A helical minibinder against a sigma-70 factor

The binder covers a mostly helical surface of the RNA polymerase sigma-70 factor from Saprospirales, where nonpolar side chains lie among charged ones. Every structure and binding effect described here is computed, and none has been measured.

The target sequence is: MPISANSTDEELRRACLKGDRRAQQALYQKYYGKLLGIPMRYTGNQAEAKDLLNQAFLQIFRSLPDYTDSGSFAGWMSTITFRVTMDHLRMEQRYRERYRMEVPERTAIDSRIEGQLEAADIFRCIQQLPDYLRVVFSLYVIDGYQHKDIAAMIGITADTSKWRLRKARQLLQAALEQDYLNNDQSA

The starting binder, with 89 residues and three helices, is: DILEEILDTIPDPKERFMVAYKLGRELGGLLRNLIKKHPKKAKRYRRKAKRILRKFLELAKAAAEEAGEEEILKMAEELEEELKEVYSN

Each mutant is made from the best design so far, the incumbent, and compared with it. All swaps are in the binder.

Should Leu27→Arg be made, recognition of the target is predicted to deteriorate. Leu27, in the binder's second helix, rests against target Ile122, whereas the arginine mutant cannot be placed reliably. A charge is probably unwelcome on this nonpolar patch.

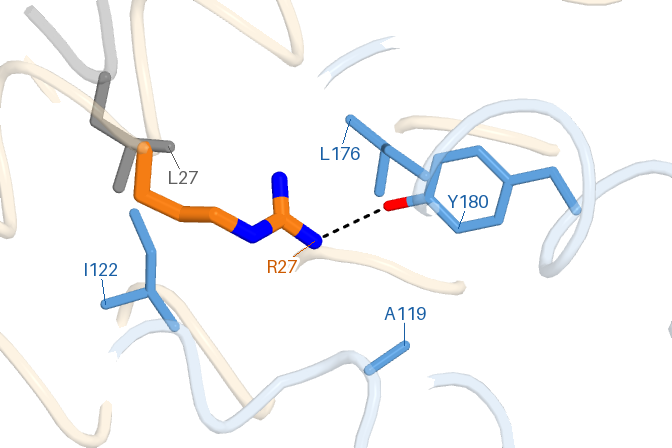
Leu27→Arg, with the old side chain gray, the new one orange, and target Ala119, Ile122, Leu176 and Tyr180 blue. Only one of the repeated predictions is pictured each time, with dashes for its possible hydrogen bonds; the description keeps to bonds found in a majority of the models.

With Tyr45→Ile, the binder is expected to bind more readily. This third-helix tyrosine touches target Tyr180, while isoleucine reaches Leu181 too. Binder His38 and Lys41 also meet that leucine, and binder Ile52 meets target Tyr180, suggesting that the smaller side chain lets the surfaces settle together. The mutant becomes the incumbent.

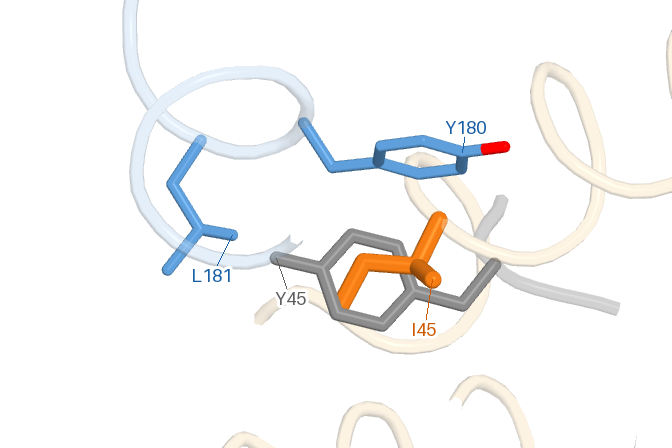
Tyr45→Ile beside target Tyr180 and Leu181.

The predicted effect of Pro11→Asp on binding is essentially null. The loop proline lies against target Lys34, which aspartate hardly reaches despite its complementary charge. That contact seems to matter little, and the swap is not kept.

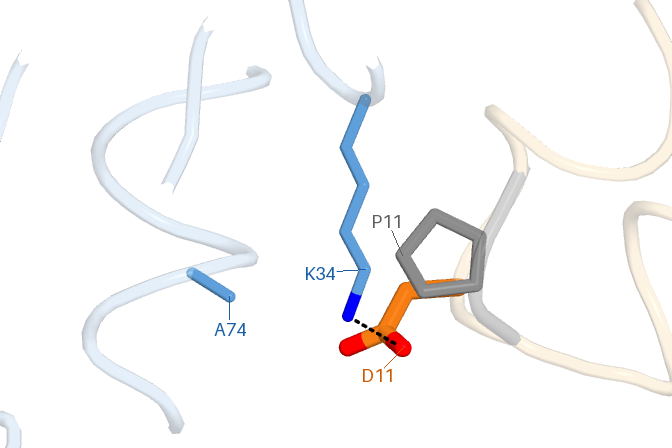
Pro11→Asp near target Lys34 and Ala74, with the old binder laid onto the new pose.

Carrying Pro11→Gly + Glu26→Asp, the modelled complex appears less stable than the incumbent. Glycine only grazes target Lys34. In the second helix, Asp26 retains glutamate's packing against target Phe137 and Val141 and its salt bridge to Arg169. Elsewhere, binder His38 and Ile45 lose target Leu181. A looser loop or a shorter acid could shift the binder, but neither is tested alone.

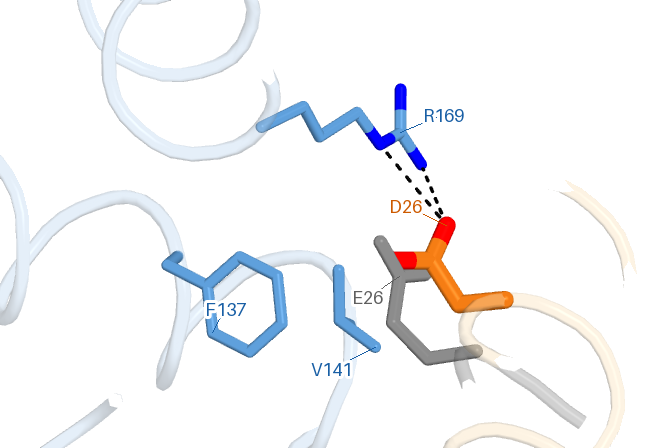
Glu26→Asp with target Phe137, Val141 and Arg169.

Should Leu31→Thr be made, predicted recognition improves. Both side chains pack against target Tyr180 from the second helix, but threonine adds a hydrogen bond, plausibly suiting a ring that bears its own hydroxyl. Binder Glu15 also gains a salt bridge to target Arg41, and binder Asn33 a hydrogen bond to target Gln173. Thr31 joins Ile45 in the incumbent.

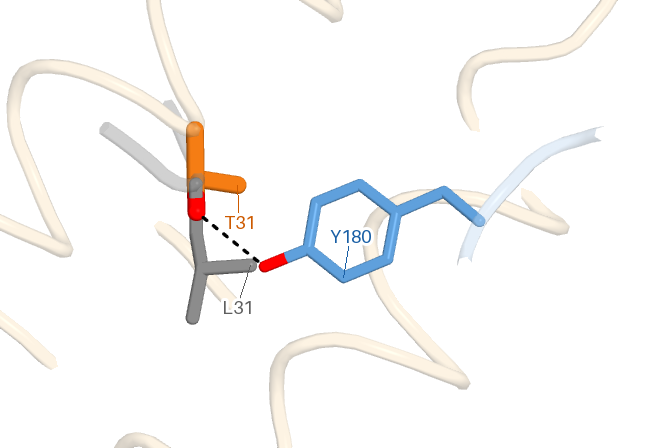
Leu31→Thr beside target Tyr180.

Given His38→Ile + Lys55→Leu, the binder is predicted to bind far less readily. The loop histidine hydrogen-bonds to target Glu177 and leans on Leu181, and isoleucine scarcely meets either. Position 55, in the third helix, touches target Ala119 before and after. The lost histidine contacts offer the clearer explanation, although the leucine may share responsibility.

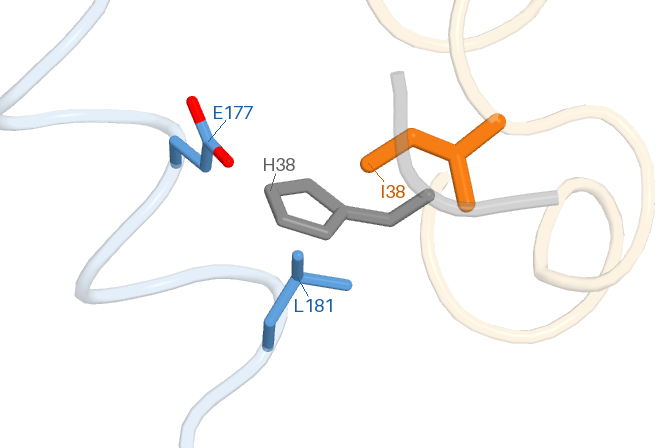
His38→Ile with target Glu177 and Leu181.

For Val19→Ala, the computed effect on binding is about nil. Either side chain in this second-helix position only brushes target Ile142 in this comparison. The salt bridge from binder Glu15 to target Arg41 disappears without evident cost. Valine stays.

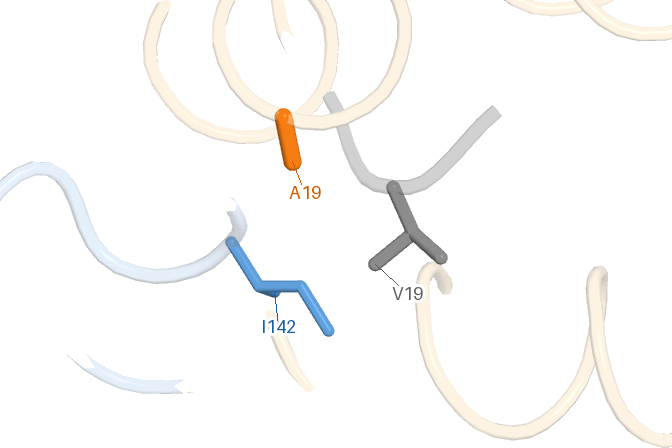
Val19→Ala near target Ile142.

With Leu30→Ser + Arg51→Trp, the complex is predicted to be less stable than the incumbent. Leu30, in the second helix, nestles against target Leu172, Gln173 and Leu176, a patch that serine largely vacates. Arg51, in the third, hydrogen-bonds to target Gln116 and the Leu117 backbone and pairs with Glu118, while tryptophan finds no lasting partner. Either loss could account for the decline.

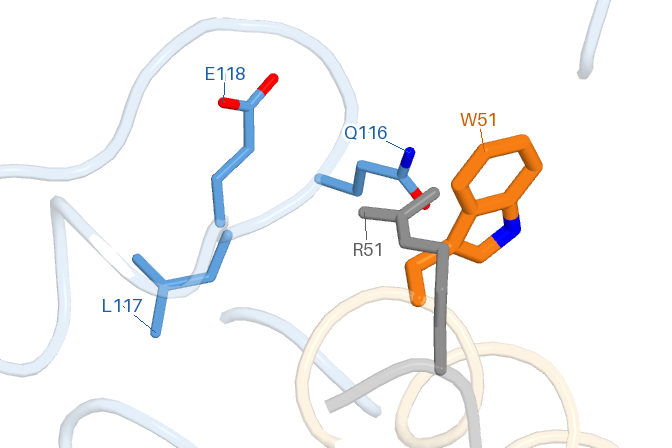
Arg51→Trp with target Gln116, Leu117 and Glu118.

Should Ile6→Phe + Lys22→Arg be made, recognition is expected to improve greatly. In the first helix, Ile6 touches only target Phe123, whereas phenylalanine also spans Gly37, Met40, Arg41 and Ile142. In the second, Lys22 lies against target Val141 and Ile142; arginine keeps Val141, reaches Gly144 and hydrogen-bonds to the Ile142 backbone. Broader packing and the new bond may both contribute, and both swaps pass into the incumbent.

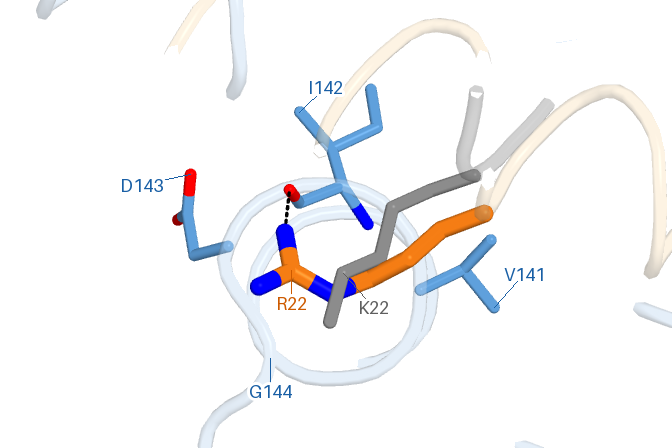
Lys22→Arg with target Val141, Ile142, Asp143 and Gly144.

Bearing Asn33→Thr + Arg47→His, the binder is predicted to bind much as before. Threonine gives up the second helix's hydrogen bond to target Gln173, which therefore seems dispensable. In the third helix, Arg47 only skims target Asp184, and histidine makes no steady contact. Neither swap is kept.

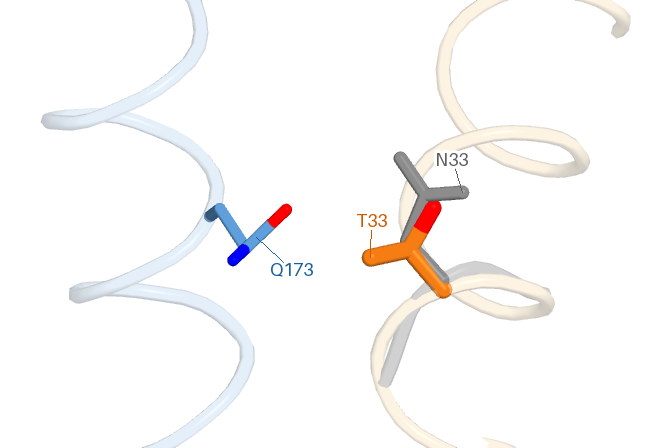
Asn33→Thr beside target Gln173.

The modelled effect of Glu5→Met on binding is negligible. This first-helix glutamate hardly touches target Gln46, and methionine settles on nothing, as befits a position at the rim. The incumbent stands.

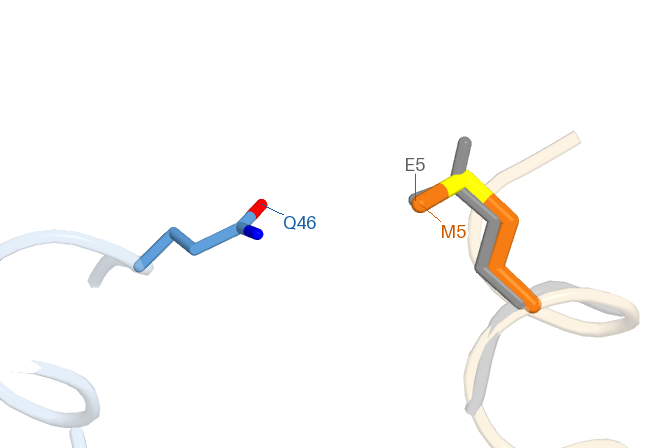
Glu5→Met near target Gln46.

Carrying Phe6→Ala, the computed complex appears less stable than the incumbent. Alanine holds none of the ring's contacts, and binder Ile2 and Thr9 lose target Phe123 and Gly37, respectively. This single swap shows that the phenylalanine matters to the prediction, probably because it bridges separate target helices.

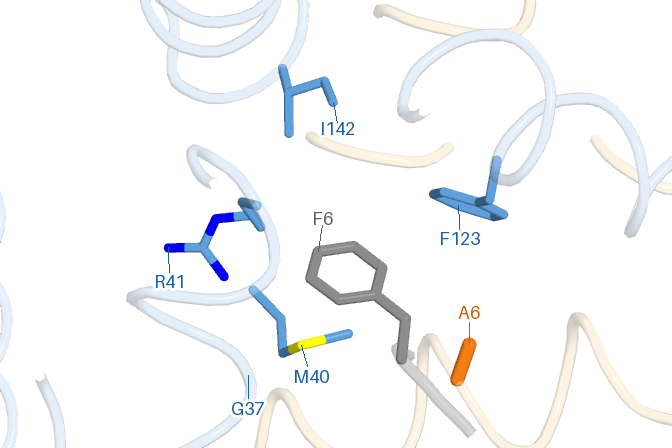
Phe6→Ala among target Gly37, Met40, Arg41, Phe123 and Ile142.

Should Phe6→Tyr + Ala49→Tyr be made, predicted recognition deteriorates sharply. Tyr6 keeps target Arg41, Phe123 and Ile142 but loses Gly37 and Met40. In the third helix, Ala49 touches target Tyr180; its replacement instead meets Ala119 and Leu176 and hydrogen-bonds to Asp179 and the Leu176 backbone. Binder Leu3 loses target Ala119 and Ala120. An ill-fitting hydroxyl at position 6, crowding at 49, or both may outweigh the new bonds.

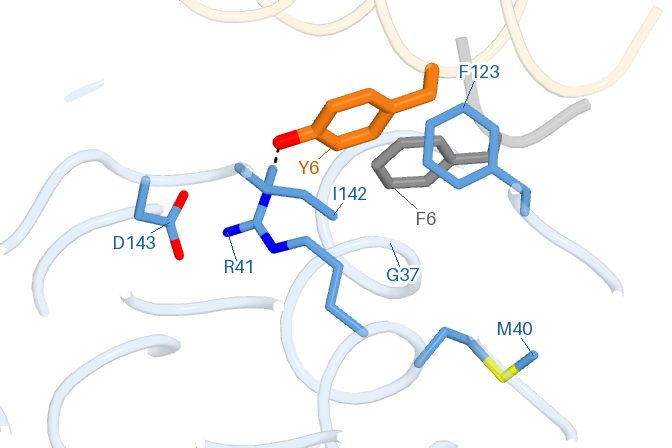
Phe6→Tyr among target Gly37, Met40, Arg41, Phe123, Ile142 and Asp143.

With Lys41→Tyr + Arg44→Lys, the binder is expected to bind about as readily as before. Loop position 41 rests on target Leu181 either way. Lys44, in the third helix, preserves arginine's hydrogen bond to that leucine's backbone and adds others to target Asn183 and the Asn182 backbone. Such bonds to a loop may gain little in competition with water. Neither swap is retained.

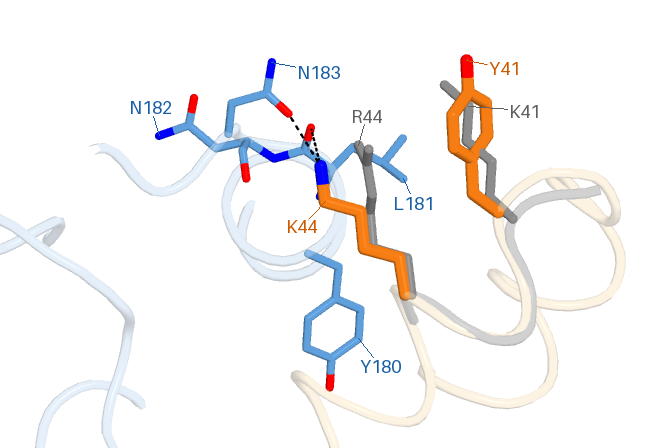
Lys41→Tyr + Arg44→Lys with target Tyr180, Leu181, Asn182 and Asn183.

The predicted effect of Val19→Met + Ile52→Tyr on binding is unfavorable. Methionine, like valine here, contacts target Ile142. Ile52, in the third helix, fits against target Leu117, Glu118 and Ile122; tyrosine keeps Glu118, trades the other two for Ala119 and Tyr180, and hydrogen-bonds to Asp179. Binder Leu3 again loses target Ala119 and Ala120. Added bulk may displace the binder, though the two swaps cannot be separated.

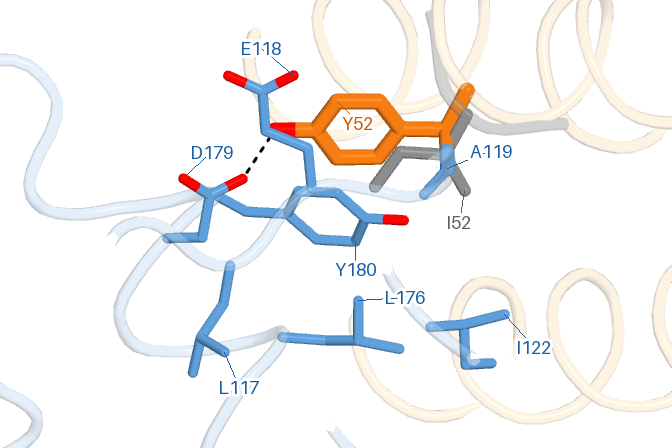
Ile52→Tyr among target Leu117, Glu118, Ala119, Ile122, Asp179 and Tyr180.

The best design carries Ile6→Phe + Lys22→Arg + Leu31→Thr + Tyr45→Ile. Its interface is modelled with confidence, and it is predicted to bind far better than the start. Its sequence is: DILEEFLDTIPDPKERFMVAYRLGRELGGLTRNLIKKHPKKAKRIRRKAKRILRKFLELAKAAAEEAGEEEILKMAEELEEELKEVYSN

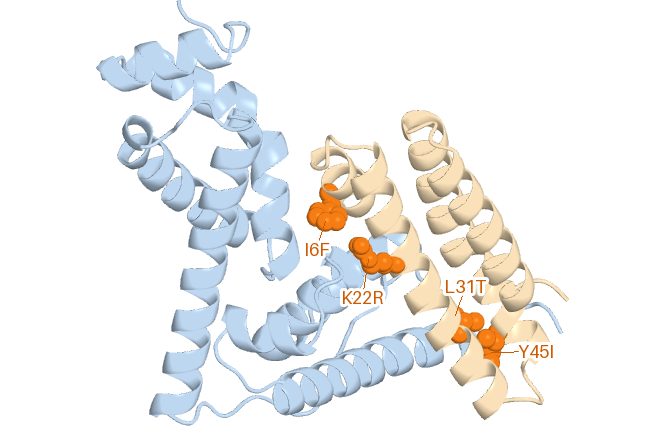
The whole final complex, with the target pale blue, the binder pale orange, and side chains that differ from the start as orange spheres.

The predictions favor a binder that fits closely at two sites. At one, phenylalanine at binder position 6 spans target Met40, Phe123 and Ile142, accompanied by arginine at 22 bonding to the target backbone, although the arginine's own share is untested. At the other, around target Tyr180 and Leu181, compact branched side chains do well: threonine at binder position 31 for its hydrogen bond and isoleucine at 45 for packing. Between them, position 27 favors leucine over arginine against target Ile122.

Paired swaps suggest, less firmly, keeping binder Glu26 opposite target Arg169, His38 and Arg51 for their polar contacts, aliphatic Leu30 and Ile52, and a small Ala49. Binder positions 5, 11, 19, 33, 41, 44 and 47 each tolerate at least one swap without benefit. The predictions argue against putting charge on the nonpolar center, stripping the ring from position 6, and accepting bulky tyrosines for the sake of extra hydrogen bonds when existing packing is lost in exchange.